# Minibinder variants against an Exiguobacterium phage tail tube protein

The target is a phage tail tube protein from Exiguobacterium.

Target sequence: MARGIDFLIMVNTGTSEVPAYTKVGGQRGGTINFETDTIDLTSKDSDGWSFEDYGISSWNIEGDGIFTEDDTTHDALINAFMNKESLLVRYKYPSGKAYEGSVIVTEFPIEAPYDDVATYSVTLQGQGAPLKVPAE

Starting binder: SKRIELLIKIMKYMIGVIRNYAIKKIAEAEEKGKELSEEEINEIKNDANEKIQKLIKYFEKKIKEVEEKQ

A model of the two together, with the target as the first chain:
Amino acid sequence: MARGIDFLIMVNTGTSEVPAYTKVGGQRGGTINFETDTIDLTSKDSDGWSFEDYGISSWNIEGDGIFTEDDTTHDALINAFMNKESLLVRYKYPSGKAYEGSVIVTEFPIEAPYDDVATYSVTLQGQGAPLKVPAE
Amino acid sequence: SKRIELLIKIMKYMIGVIRNYAIKKIAEAEEKGKELSEEEINEIKNDANEKIQKLIKYFEKKIKEVEEKQ
């Protein structure tokens, strides 16, 4: 029977010295994005065509899911956002490999789109380069 | 409405998370042998209270949005 293999957002619910990565509760979706700005080098010598070079690279994780009370991962996100603290995270691929790094929580909206369901969205902005972690 | 009741419930829960974090910061400092002054303790409490007030305003806005759409 085929296993549903998902990409997983994980957050540190341990300490910075002894991390414990826990799957964010209730998650429905998650995407990791890698972006590089460009530097415009276009001149009259470009003959009317744009000419650019690489600038600063960044990464972020976007996720959403069902919000529940008494979830340590949701508490970790709340505390990171409210106290303007960085948080260690992993974005885990179906293979088991992951990107690991420090993020800040830039958005954490809570919605009640239906009578009995609260949802969250979260944006995690990477701080520095992520580390690639082998599958295990 | 049930949506508004849910938002109030979540707001109250998140207020608790903010307060517990402040209590934890004080307890961890004392456990490490640091004696916090009354001024330092009051700063931690006041910071938590300011965050709680901002959180309440955020949820009041969300509740008004639900009321206007119903």

Every structure and binding effect described here is a computational prediction, not a measurement.

## K9L/Y13L

K9L/Y13L is predicted to impair binding severely relative to the starting design, our first reference. There, in the binder's first helix, Lys9 rests against target Glu69, while Tyr13 lies against target Phe67, Glu69 and Asp70 and hydrogen-bonds to Asp75 and the Asp70 backbone. Leucine offers neither a positive charge nor a hydroxyl to this acidic patch. That may be why the variant cannot be placed reliably on the target.

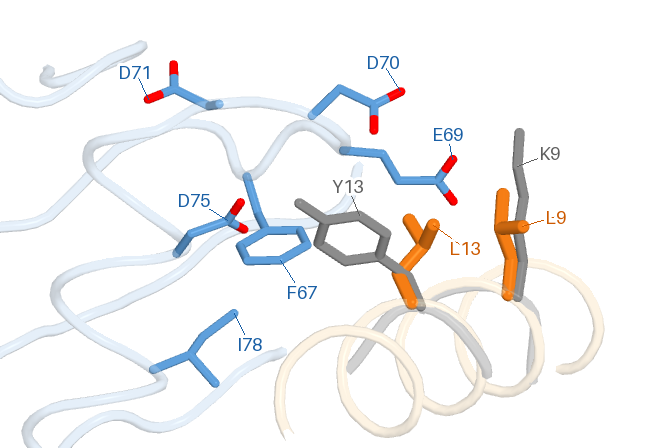
Y13L and K9L overlaid on the reference pose near target Phe67, Glu69, Asp70 and Asp75, with old side chains gray, new ones orange and target residues blue. Dashes in these pictures mark polar contacts in a single prediction; some don't hold up in repeat predictions, and the text doesn't count them.

## L6V/K9R

With L6V/K9R, expected affinity is essentially unchanged, so the reference stays. Binder Arg9 adds a salt bridge to target Glu69. The shorter Val6 still meets target Asp116 and Ala118 but no longer reaches Val117, and binder Lys2 loses touch with target Asp115. The gain and losses may cancel.

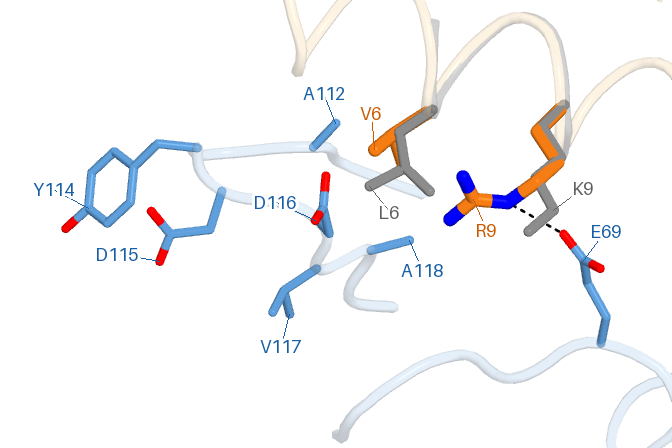
L6V and K9R beside target Glu69, Asp116, Val117 and Ala118.

## R3Y/V17L/K51R

R3Y/V17L/K51R is expected to reduce affinity sharply. In the reference, binder Arg3 hydrogen-bonds to the target's Ala112 backbone and lies along Tyr114 and Asp115. Binder Val17 sits against target Asp75 and Ile78, and Lys51, on the second helix, touches target Met82 and hydrogen-bonds to Asn83. Losing Arg3's charge beside an aspartate is a plausible cost, but the variant has no dependable pose to check.

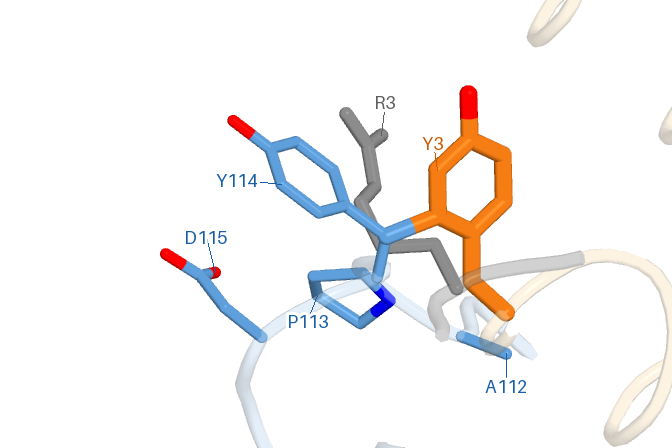
R3Y by target Ala112, Tyr114 and Asp115.

## L6E/K9E

A large drop in affinity is expected for L6E/K9E. Binder Leu6 normally contacts target Asp116, Val117 and Ala118, and Lys9 contacts target Glu69. Both replacements bring a negative charge toward an acidic side chain. Repulsion is therefore a reasonable inference, although the variant's binding position is uncertain.

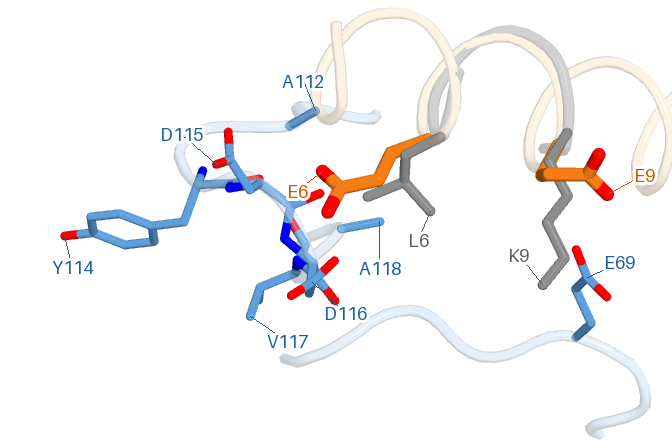
L6E and K9E superimposed on the reference pose near target Glu69, Asp116 and Val117.

## R3N/Y21R/F59A

R3N/Y21R/F59A is predicted to impair binding badly, and no trustworthy complex emerges. Binder Tyr21 had lain against target Asn79 and Asn83 and hydrogen-bonded to Glu85. Arginine could pair with that glutamate in principle, but it lacks the rigid ring. Meanwhile, Asn3 is shorter than arginine and uncharged, and Ala59 removes a binder ring that grazed target Ile110. Any of these could contribute.

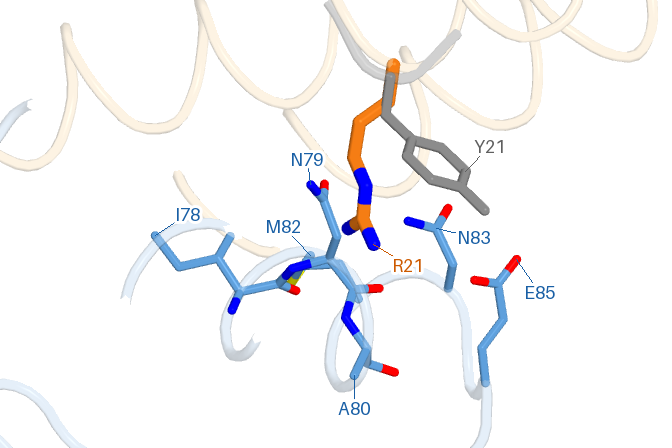
Y21R, set onto the reference pose, with target Asn79, Asn83 and Glu85.

## V17F/E67K

For V17F/E67K, the prediction is strongly impaired binding, without a well-defined pose. Phe17 puts a large ring where the binder's compact valine met target Asp75 and Ile78. Binder Glu67 has no stable target contact, which makes position 17 the more obvious suspect. However, reversing a charge could also affect the binder's own helices.

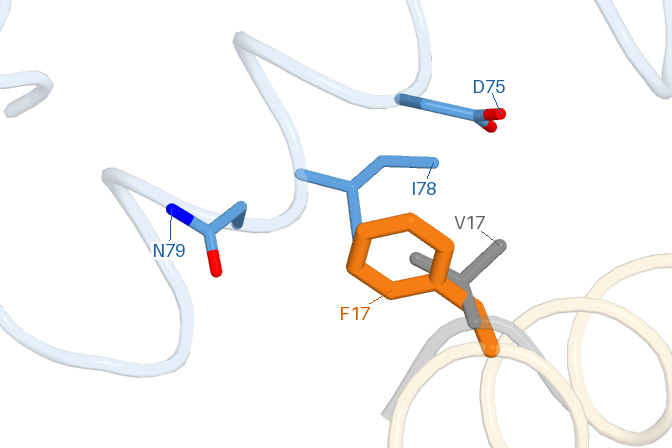
V17F next to target Asp75, Ile78 and Asn79.

## R3H/L6P/V17T

R3H/L6P/V17T is expected to reduce affinity greatly. All of these replacements lie in the binder's first helix. Proline lacks a backbone NH and may distort the stretch facing the target's Ala112–Ala118 segment. His3 gives up arginine's reach, and Thr17 brings a hydroxyl toward hydrophobic target Ile78. With no credible pose, these explanations remain conjecture.

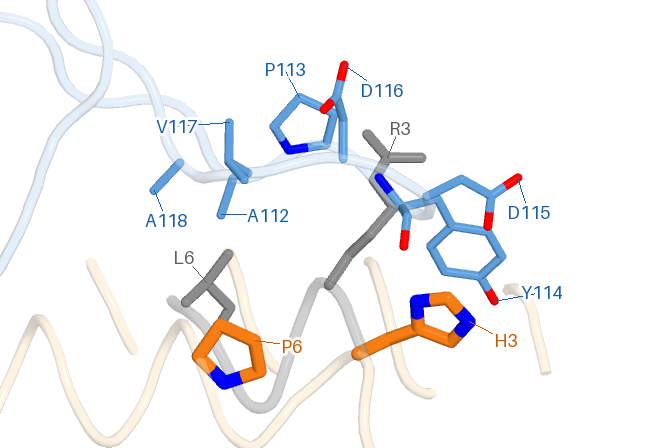
R3H and L6P along the target segment from Ala112 to Ala118.

## K2R/K9R/I10V

K2R/K9R/I10V is predicted to improve binding and becomes the reference. Binder Arg9 forms a salt bridge with target Glu69, while Arg2 only brushes target Asp115. Val10 keeps isoleucine's contact with target Phe67 but gives up Ile110, against which binder Phe59 now settles.

The smaller valine may let the second helix fit more closely. The same salt bridge brought no net gain alongside L6V, so it cannot simply take the credit here.

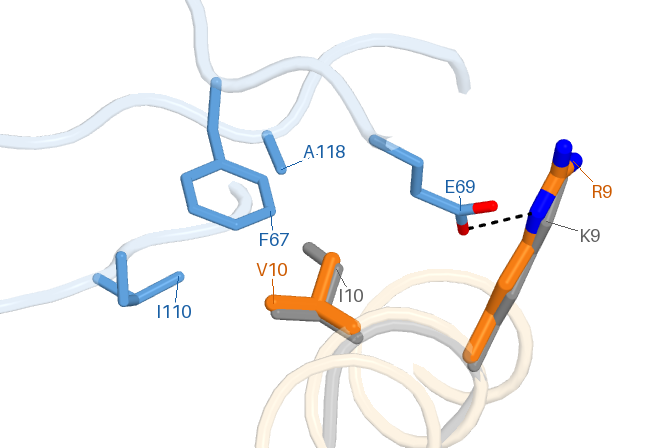
I10V and K9R with target Phe67, Glu69 and Ile110.

## L6K/R9S/M14W

Against this new reference, L6K/R9S/M14W is expected to reduce affinity steeply. Binder Ser9 cannot make the salt bridge to target Glu69. Lys6 introduces charge beside nonpolar target Val117, and Trp14 puts a rigid double ring where flexible methionine met target Ile78. Each is a possible liability, and the modelled placement is too uncertain to separate them.

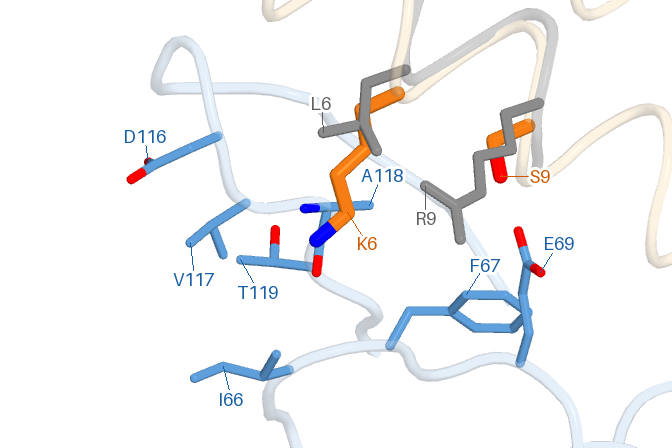
L6K and R9S mapped onto the reference pose near target Glu69, Asp116 and Val117.

## R3I/V17K/K51S

Predicted binding is heavily impaired by R3I/V17K/K51S. Binder Ile3 has no side-chain donor for the target's Ala112 backbone, and Ser51 is probably too short to reach target Asn83 as lysine did. Lys17 might suit target Asp75, but it also brings charge close to Ile78. No convincing arrangement is found for the complex.

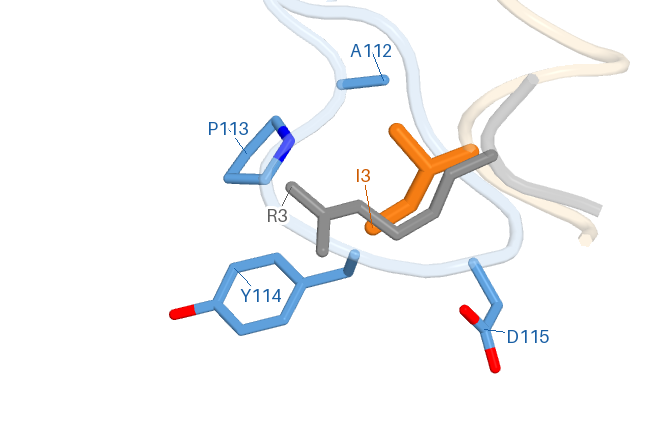
R3I overlaid on the reference pose by target Ala112, Tyr114 and Asp115.

## R3W/Y21L/K62I

R3W/Y21L/K62I is predicted to impair binding severely, leaving the pose unresolved. The reference has binder Arg3 beside target Asp115, Tyr21 hydrogen-bonded to target Glu85, and Lys62, on the second helix, in a salt bridge with target Glu111. Making all these positions hydrophobic probably leaves the acidic groups without suitable partners.

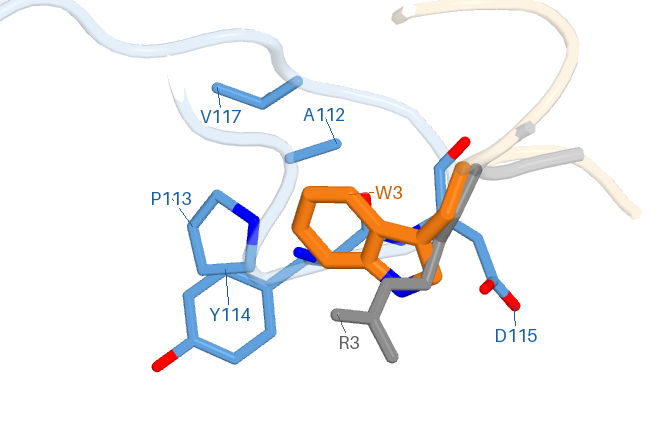
R3W placed on the reference pose beside target Ala112, Pro113, Tyr114 and Asp115.

## R9K/Y13F

Expected affinity is greatly reduced with R9K/Y13F. Binder Lys9 keeps the salt bridge to target Glu69, and Phe13 still lies against target Phe67 and Glu69. Without the hydroxyl, however, the hydrogen bonds to target Asp75 and the Asp70 backbone disappear, along with the ring's contact with Asp70. Binder Leu6 also loses target Asp116.

Since the salt bridge survives, the missing hydroxyl is the likelier cause. That reading also fits the earlier variant containing Y13L.

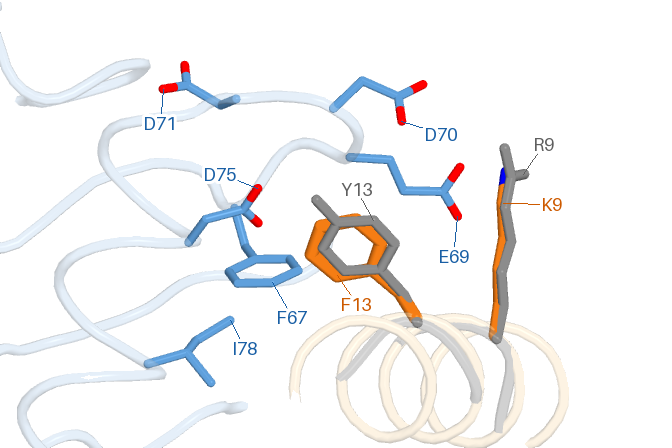
Y13F and R9K among target Phe67, Glu69, Asp70 and Asp75.

## I18V/V66I

I18V/V66I is expected to enhance affinity, and it is carried forward as the reference. Binder Val18 touches target Met82 just as isoleucine did, and binder Leu55, on the second helix, now reaches Met82 too. Trimming position 18 may make room for that approach. Binder position 66 has no lasting target contact before or after, though an indirect contribution cannot be excluded.

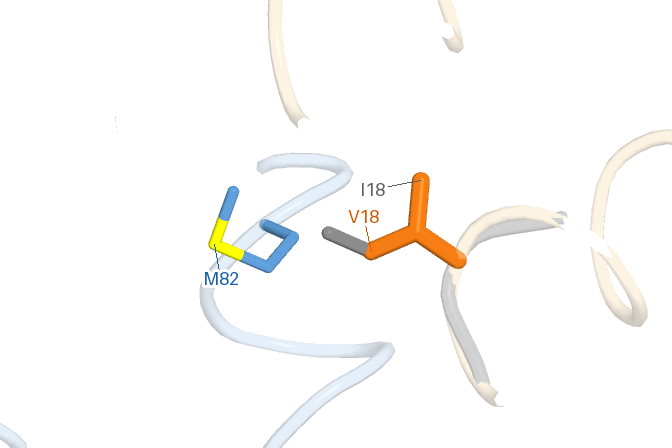
I18V next to target Met82.

## Y58W/F59K/K62R

Y58W/F59K/K62R, all in the binder's second helix, is predicted to impair binding greatly. Trp58 lies against target Phe108 and Pro109 but loses tyrosine's hydrogen bond to the Ile110 backbone. Lys59 only skims Ile110, where phenylalanine made firm contact. Arg62 retains the salt bridge to target Glu111 and also touches Pro109.

Elsewhere, binder Met14 gains contact with target Ile110, and binder Tyr21 with target Glu85. The additions apparently cannot replace the hydrogen bond and hydrophobic contact lost at Ile110.

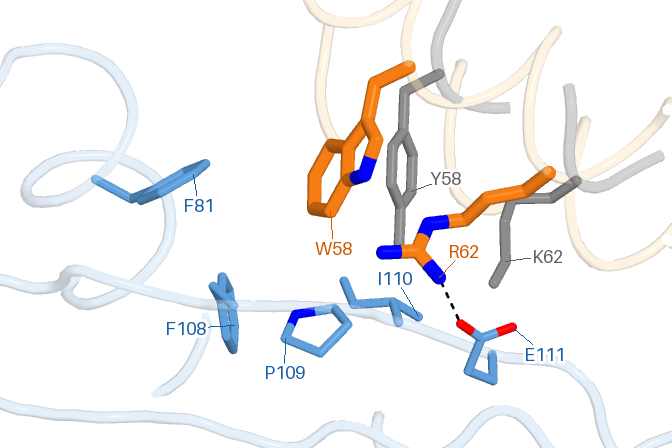
K62R and Y58W near target Phe108, Pro109, Ile110 and Glu111.

## L6R/K51L/K62I

A steep reduction in affinity is expected from L6R/K51L/K62I. Binder Leu51 cannot hydrogen-bond to target Asn83, and Ile62 cannot pair with target Glu111. Arg6 adds positive charge near the target's aspartates but replaces the leucine lying against Val117. The variant has no reliable pose, so any compensation from that charge is unknown.

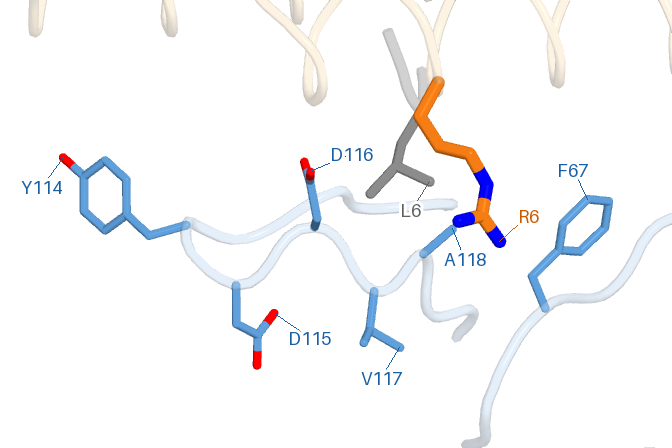
L6R beside target Asp115, Asp116, Val117 and Ala118.

## Y21F/F59L/I66M

Y21F/F59L/I66M is expected to reduce affinity sharply. Binder Phe21 still touches target Asn83 but loses Asn79 and the hydrogen bond to Glu85. Leu59 no longer holds onto target Ile110, Met66 just grazes target Ala112, and binder Val17 loses target Asp75.

Near the binder's N-terminus, Arg2 gains a salt bridge to target Asp116, while Arg3 and Leu7 reach target Pro113 and Ile110, respectively. The losses at positions 21 and 59 seem to outweigh these gains.

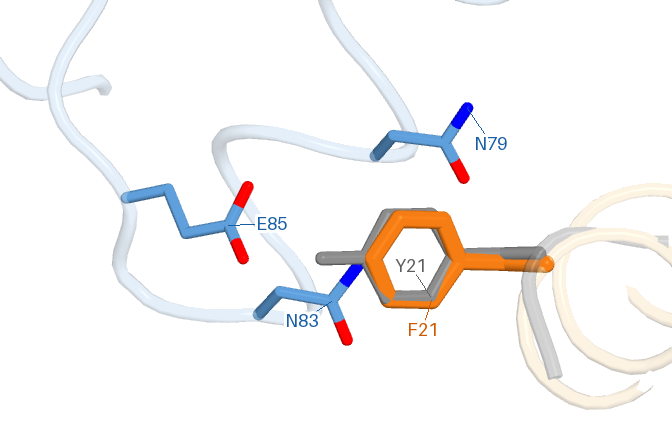
Y21F with target Asn79, Asn83 and Glu85.

## R3F/R9Y/K51I

With R3F/R9Y/K51I, binding is predicted to be badly impaired, and the binder's placement is doubtful. Each replacement removes a positive charge facing an acid-rich target. The likely costs are binder Arg3's hydrogen bond to the target's Ala112 backbone, Arg9's salt bridge to Glu69, and Lys51's hydrogen bond to Asn83.

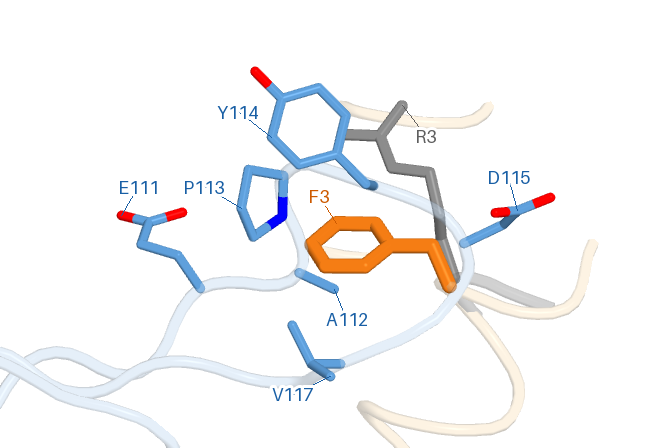
R3F superimposed on the reference pose near target Ala112, Tyr114 and Asp115.

## R2S/V17F/Y21N

R2S/V17F/Y21N is predicted to impair binding strongly. Binder Ser2 still touches target Asp115, though without arginine's charge. Phe17 keeps target Asp75 and Ile78 and adds Asn79, so a ring can be accommodated here. The short Asn21 hardly reaches target Asn79 and Asn83 and loses the hydrogen bond to Glu85. That is the clearest loss, although both variants containing Phe17 fare poorly.

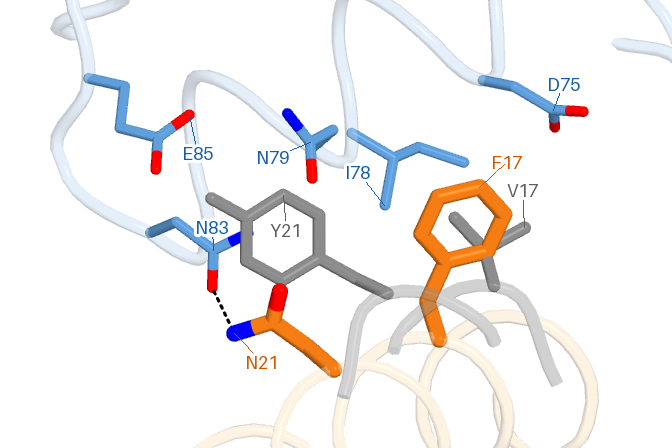
V17F and Y21N facing target Asp75, Ile78, Asn79, Asn83 and Glu85.

## V10T/K62E

V10T/K62E is expected to reduce affinity, though less drastically than the previous variant. Binder Thr10 keeps contact with target Phe67 but introduces a hydroxyl into a nonpolar spot. Glu62 loses the salt bridge to target Glu111, may repel it, and only brushes Ile110. New contacts from binder Met14 to target Ile110 and from binder Lys51 to target Asn83 appear insufficient to compensate.

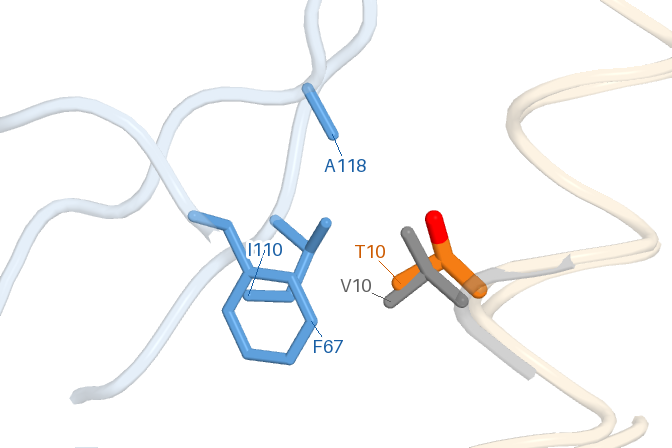
V10T near target Phe67, Ile110 and Ala118.

## The resulting design

The best design overall carries K2R/K9R/I10V/I18V/V66I. It is predicted to bind far better than the starting binder, and its interface is modelled with confidence.

Final binder: SRRIELLIRVMKYMIGVVRNYAIKKIAEAEEKGKELSEEEINEIKNDANEKIQKLIKYFEKKIKEIEEKQ

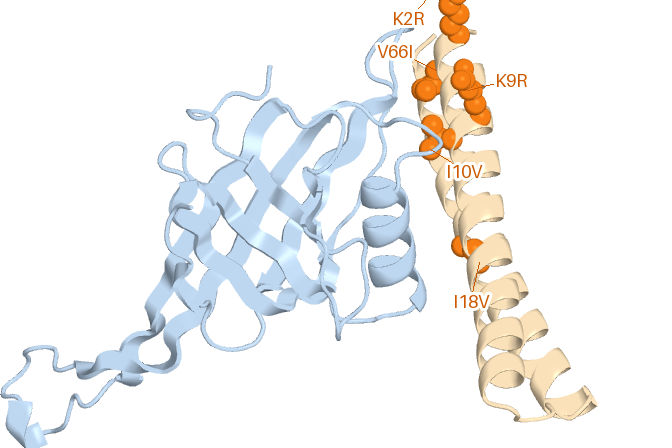
The whole final complex, with the target pale blue, the binder pale orange and the side chains that differ from the start as orange spheres.

## What this target wants from a binder

The predictions favor binder tyrosines that anchor through hydrogen bonds: Tyr13 to target Asp75 and the Asp70 backbone, Tyr21 to Glu85, and Tyr58 to the Ile110 backbone. They also favor long, positive binder side chains, with Arg2 and Arg3 by target Asp115, Arg9 at Glu69, Lys51 at Asn83 and Lys62 at Glu111. Arg3 also bonds to the target's Ala112 backbone.

Between these, the predictions favor a close hydrophobic fit. Binder Leu6 meets target Val117, Leu7 meets Ala112, Val10 meets Phe67, Met14 and Val17 meet Ile78, Val18 and Leu55 meet Met82, and Phe59 meets Ile110. Both predicted improvements include an isoleucine-to-valine replacement in the first helix and a new hydrophobic contact from the second.

Replacements always came in combination, so individual assignments remain inferences. On that basis, avoid removing the tyrosine hydroxyls, placing glutamate opposite the target's acids, or trading the binder's charged contacts for hydrophobic bulk. Charge or proline at binder position 6, and replacements for binder Val17 or Phe59, appear only in variants predicted to bind much worse.